Our target is competence protein ComFB.

Here is its sequence: MVFNFEQVHNYYERLVFEEVAGRARAHPSFTADMLADVACVALNRLPARYVRHDVDMMFYLTEQERQAIELSLEEVLQFAFGFVGARAAKQVA

And here is the starting minibinder: GREAVARKIEGHQQTAREIHRGLVAEAARSGDPEVEEAVRRFERYLVVLARLEAELAAIEPGPEADKKIRVVEMEANILSYDVARS

Predicted starting complex, target first:
Amino acid sequence: MVFNFEQVHNYYERLVFEEVAGRARAHPSFTADMLADVACVALNRLPARYVRHDVDMMFYLTEQERQAIELSLEEVLQFAFGFVGARAAKQVA
Amino acid sequence: GREAVARKIEGHQQTAREIHRGLVAEAARSGDPEVEEAVRRFERYLVVLARLEAELAAIEPGPEADKKIRVVEMEANILSYDVARS
Repeated sequence: MVFNFEQVHNYYERLVFEEVAGRARAHPSFTADMLADVACVALNRLPARYVRHDVDMMFYLTEQERQAIELSLEEVLQFAFGFVGARAAKQVA
Repeated sequence: GREAVARKIEGHQQTAREIHRGLVAEAARSGDPEVEEAVRRFERYLVVLARLEAELAAIEPGPEADKKIRVVEMEANILSYDVARS
């Protein structure tokens, strides 16, 4: 028997990566390393949701659950950009 | 924009339909429960892609349109990675 865990992932990983990429233009002073830190901060504030297939979650989500996820992503990303930005400003000062 | 995202969804639909067709043929030949599960999984991909296509088409012009289009694009990108892993 050959084990394969390559499919196992946190559902929120790609959602966060896409959100950071989409918002990067609004934060031109953020370096690539800072944007990666934003992704880390955001992921650490979301509940862990491990799946083998994203469709196993996406298909069964109710509209209310989809809306709650969108709101949670907005909240954690706003916090993460603020946190990383404030930390960087302290280092310069 | 909307047109680029629509083309992305259409491309994902085409890929998923091609894979689904092959899985259906394999399931009919082998009866393998794992292949039958993959057939059902790809049917779910097609349902979610159709939802995204409909959502994109329903976005009305206005101050929130670009954000709504971006959300649809994000969800389509997620499905693209999921299909590639399948």

Every structure and binding outcome that follows is predicted by computer, not measured.

## Mutant 1: R85F

We begin on binder helix 3, where R85 hydrogen-bonds to target H9 and forms a salt bridge with D54. What R85F does to predicted binding is essentially nothing. Phenylalanine trades both contacts for a backbone hydrogen bond to target Q7, so they look dispensable. The parent sequence, our best design so far, stays put.

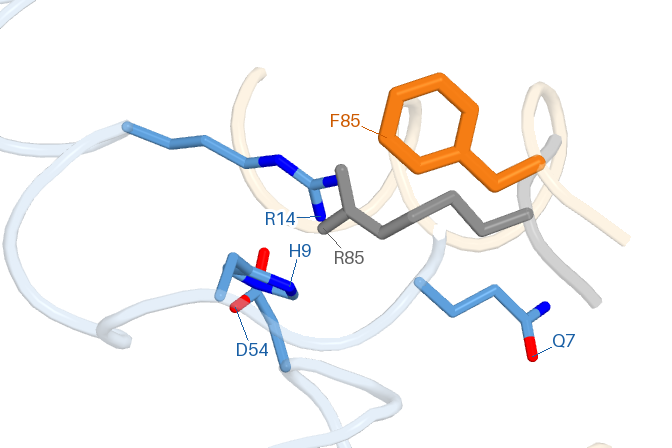
R85F, with the old side chain gray, the new one orange, and target Q7, H9, R14 and D54 blue. In every panel, a dashed line is a polar contact in that particular model; a bond that most other predictions lack is treated as absent in the text.

## Mutant 2: D82Y

A turn earlier, binder D82 touches target H53 and D54 and hydrogen-bonds to the backbone of D54 and V55. Modeling suggests that with D82Y the binder loses affinity. Tyrosine leans against target H53 and V55, but the backbone bonds disappear. A small carboxylate probably fits that backbone better, and we keep it.

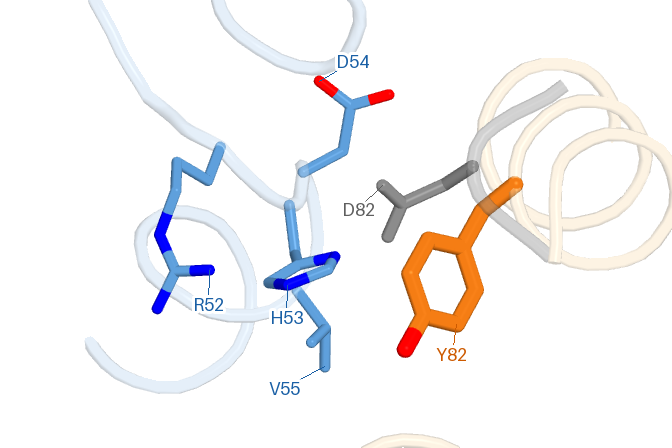
D82Y beside target R52, H53, D54 and V55.

## Mutant 3: I78V

Now take I78, on binder helix 3, which rests against target R14, L15 and D54. Looking at I78V, the predicted binding verdict is favorable. Valine has the same neighbors, so contacts alone don't explain it; perhaps a smaller side chain fits more comfortably. I78V enters the parent sequence.

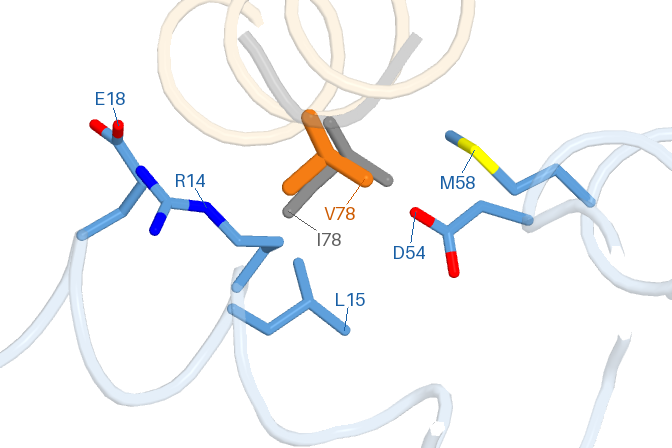
I78V among target R14, L15, E18, D54 and M58.

## Mutant 4: D82Y

With valine in place, we return to binder D82, still bonded to the backbone of target D54 and V55. Computed for D82Y this time: far weaker binding. Again the ring touches target H53 and V55, and again the lost backbone bonds are the likely cost. Binder R85 also loses its hydrogen bond to target H9.

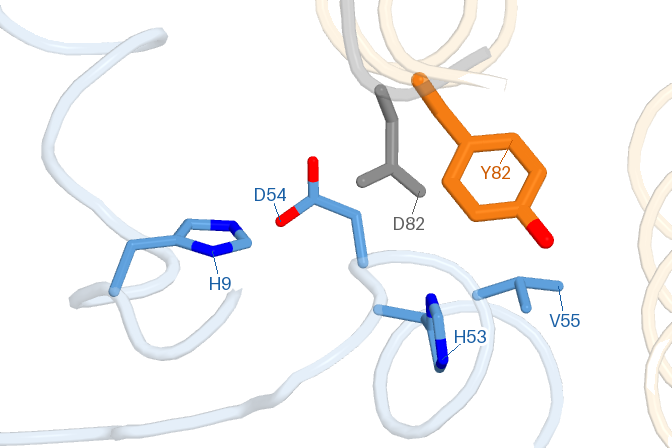
D82Y beside target H9, H53, D54 and V55.

## Mutant 5: R41K

Over on binder helix 2, R41 lies against target H53 and V55, hydrogen-bonding to the histidine. The R41K mutant shows reduced predicted binding. Lysine keeps the charge and still touches H53, but gives up the hydrogen bond and V55. Arginine's broad, flat tip may offer something that charge alone doesn't.

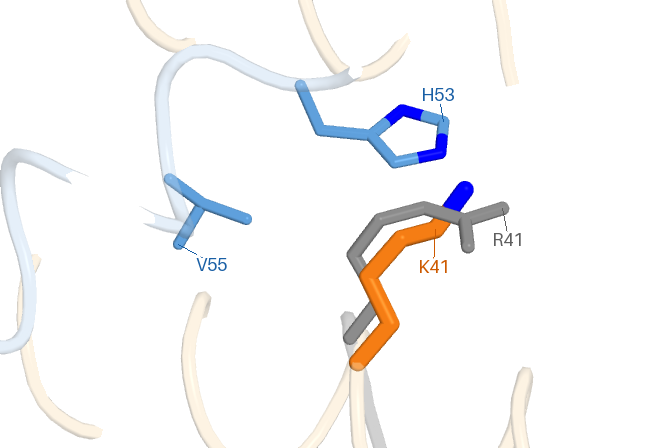
R41K next to target H53 and V55.

## Mutant 6: V78F+Y81E

Here are two changes on binder helix 3, where V78 contacts target R14, L15 and D54, and Y81 lies along R14. What V78F+Y81E does to predicted binding, relative to the parent sequence, is reduce it. Phenylalanine touches target R14, L15 and E18, and glutamate forms a salt bridge with R14. Bulk at 78 may be the trouble, but we can't separate the two changes.

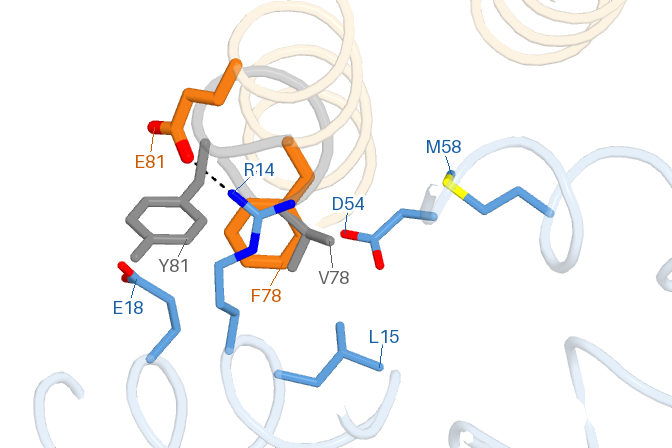
V78F+Y81E with target R14, L15, E18, D54 and M58.

## Mutant 7: R85V

Back to binder R85, which in the current parent sequence touches and hydrogen-bonds to target H9. Modeling suggests that with R85V the binder retains its affinity. Valine only grazes target Q7 and R14, while binder D82 gains a salt bridge to R14. Position 85 again seems tolerant, and we leave it alone.

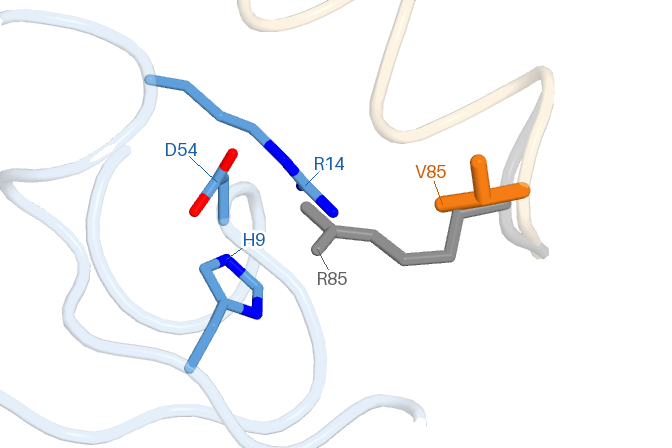
R85V near target H9, R14 and D54.

## Mutant 8: V71A

V71, earlier on binder helix 3, sits against target E70. For V71A, the computed binding verdict is neutral. Alanine hardly reaches E70, and binder R51 picks up a hydrogen bond to the backbone of target M58. A nonpolar contact with glutamate probably contributes little. The parent sequence stands.

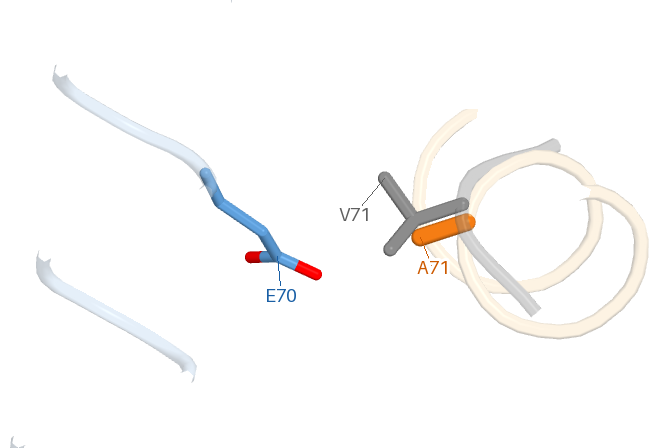
V71A opposite target E70.

## Mutant 9: H12T+I19R

Now consider binder helix 1, where neither H12 nor I19 makes lasting contact with the target. Computed for H12T+I19R: tighter binding. The new residues make no lasting contact either, although binder M74 gains target L15 and L73 and leaves E18. The effect may be indirect, through how the helices settle, and we can't credit either change alone. Both join the parent sequence.

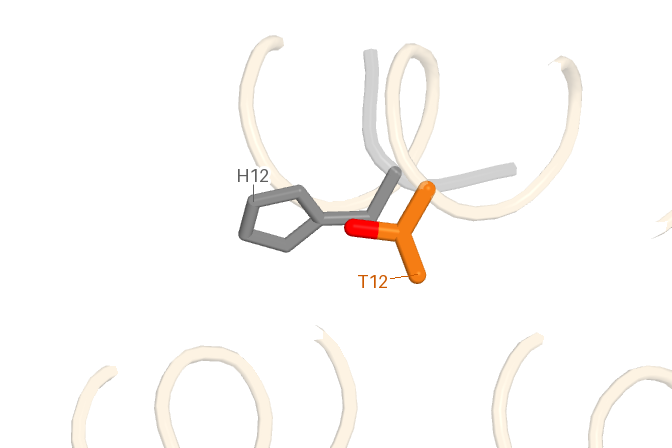
H12T, with no target residue close enough to draw.

## Mutant 10: R41Y

We revisit binder R41, resting against target H53 and V55. The R41Y mutant shows greatly reduced binding in the prediction. Yet tyrosine keeps both neighbors and adds a hydrogen bond to target D56, so its contacts don't explain the drop. Together with lysine, this suggests a preference for arginine's particular combination of shape and charge.

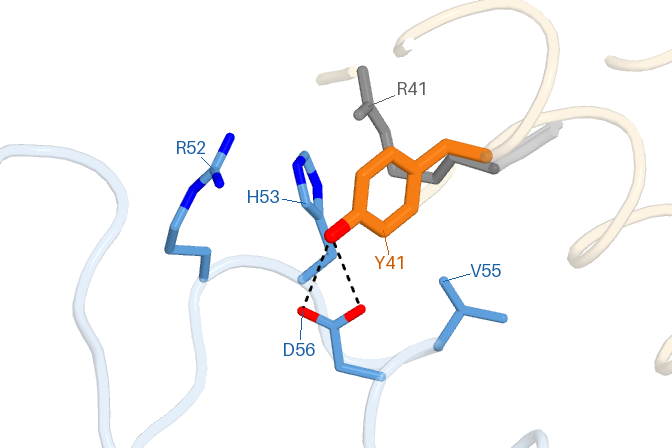
R41Y beside target R52, H53, V55 and D56.

## Mutant 11: M74W

M74, on binder helix 3, nestles among target L15, E19 and L73. What M74W does to modeled binding is weaken it. Tryptophan touches target L15, I69 and L73, while binder N77 loses its hold on target E18, hydrogen bond included. The rigid ring may disturb a neighborhood that flexible methionine accommodates.

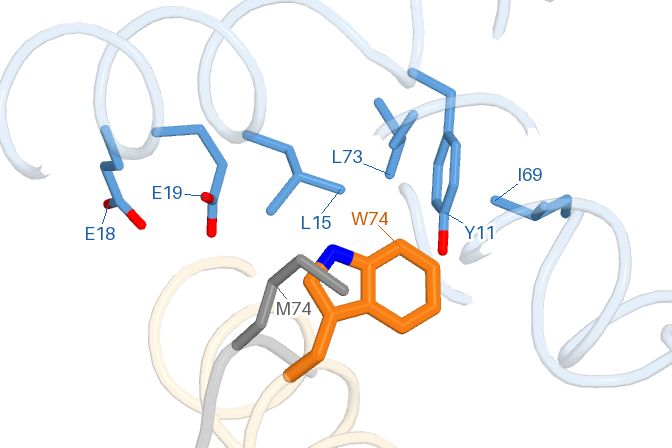
M74W among target Y11, L15, E18, E19, I69 and L73.

## Mutant 12: R44H

On binder helix 2, R44 forms a salt bridge with target D56 and lies against F59. Modeling suggests that with R44H, affinity stays about the same. Histidine keeps F59 but loses the salt bridge, which therefore seems inessential here. With no gain, arginine remains.

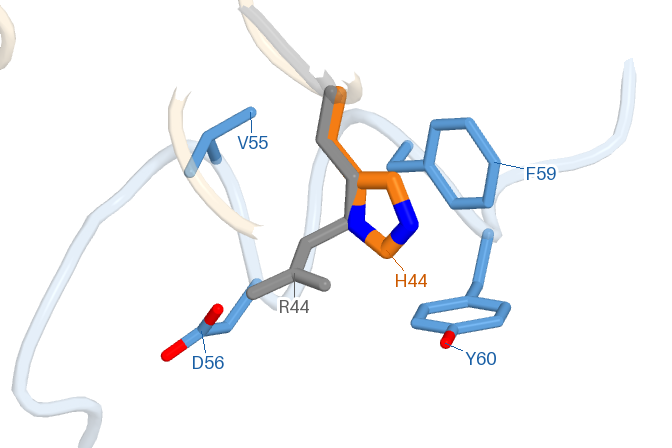
R44H with target V55, D56, F59 and Y60.

## Mutant 13: S86N

The binder's terminal residue, S86, just brushes target H53. Looking at S86N, the predicted binding verdict is unfavorable. Asparagine actually gains a hydrogen bond to H53, while binder M74 loses target L73. The contacts give no clear explanation, though a hydrogen bond at a mobile chain end may be worth little.

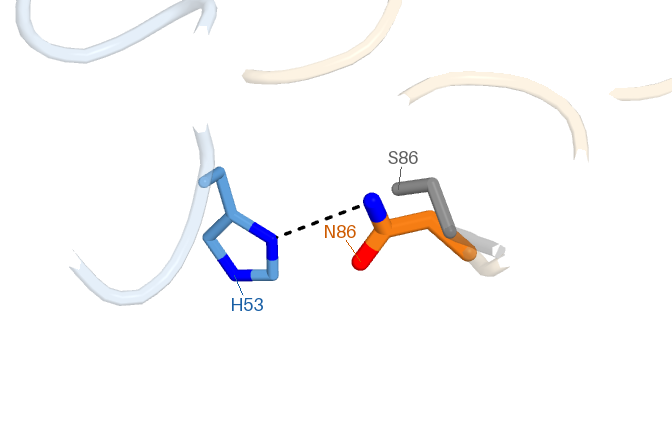
S86N next to target H53.

## Mutant 14: E75Y

E75, on binder helix 3, touches target M58 and forms a salt bridge with R66. Computed for E75Y: tighter binding to the target. Tyrosine gives those up to lie against target L15, R66 and E70, hydrogen-bonding to E70, and binder V78 now reaches M58. A ring with a polar tip plausibly suits this partly greasy, partly charged patch. We carry E75Y forward.

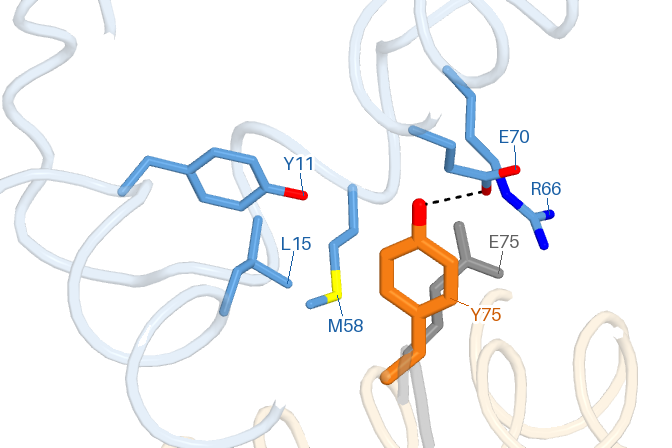
E75Y among target Y11, L15, M58, R66 and E70.

## Mutant 15: R44I

Binder R44 now touches target Y60 as well as F59, and still pairs with D56. The R44I mutant shows reduced predicted binding. Isoleucine keeps only F59, and binder R41 loses target V55. Histidine gave up the salt bridge harmlessly in an earlier parent sequence, so the cost may lie in the lost Y60 contact or isoleucine's branched, nonpolar shape.

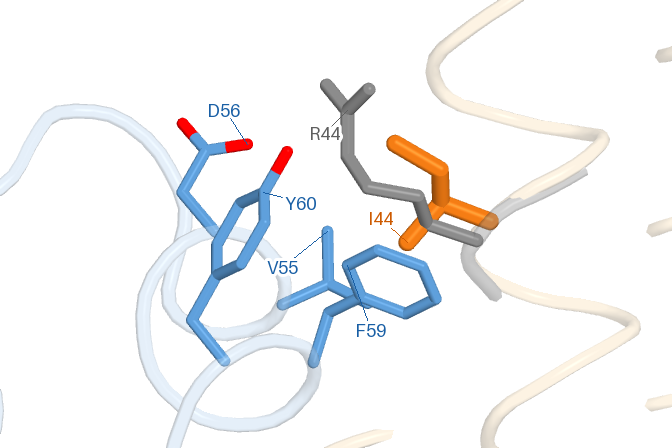
R44I with target V55, D56, F59 and Y60.

## Mutant 16: V48L+V78L

V48, on binder helix 2, contacts target M58 and F59, while V78, on helix 3, contacts target R14, L15, D54 and M58. What V48L+V78L does to predicted binding is reduce it. Binder L48 keeps the same partners, and L78 swaps target M58 for Y11. Binder R51 loses its hydrogen bond to target F59, and binder Y75 loses target L15. Crowding is plausible, though either leucine could be responsible.

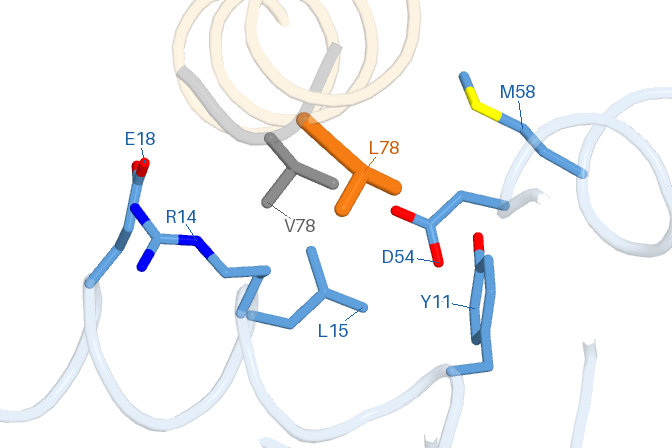
V78L among target Y11, R14, L15, E18, D54 and M58.

## What ComFB wants from a binder

The best design overall carries H12T+I19R+E75Y+I78V. It is predicted to bind far better than the start, with a confidently modeled interface.

Here is its sequence: GREAVARKIEGTQQTARERHRGLVAEAARSGDPEVEEAVRRFERYLVVLARLEAELAAIEPGPEADKKIRVVEMYANVLSYDVARS

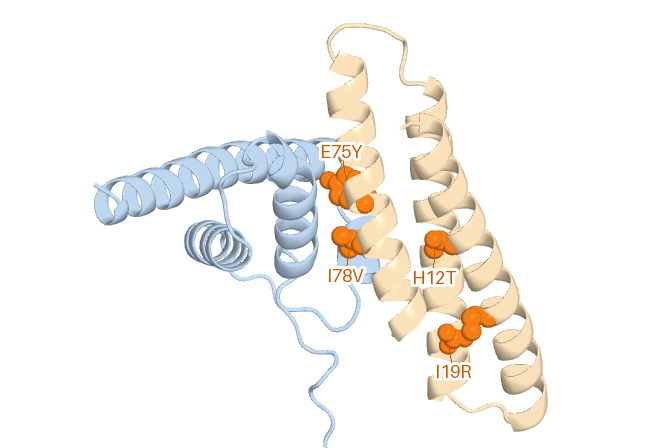
The final complex, with the target pale blue, the binder pale orange and the changed side chains as orange spheres.

So what do the predictions favor? On binder helix 3, they favor aspartate at 82 to grip the backbone of target D54 and V55, and compact valine at 78 against target R14 and L15. They also favor tyrosine at 75, reaching target R66 and E70, and flexible methionine at 74, beside target L15 and L73.

On helix 2, they favor arginine at 41 against target H53 and V55, and accept arginine or histidine at 44, beside target F59. Binder V47, V48 and R51 complete the contact with F59. Positions 71 and 85 tolerate the changes tried, and away from the interface, binder T12 and R19 are favored as a pair.

They disfavor lysine or tyrosine at 41, isoleucine at 44, large rings at 74 or 82, asparagine at 86, and both paired changes that enlarge 78. In these models, a snug fit seems to count for more than added bulk.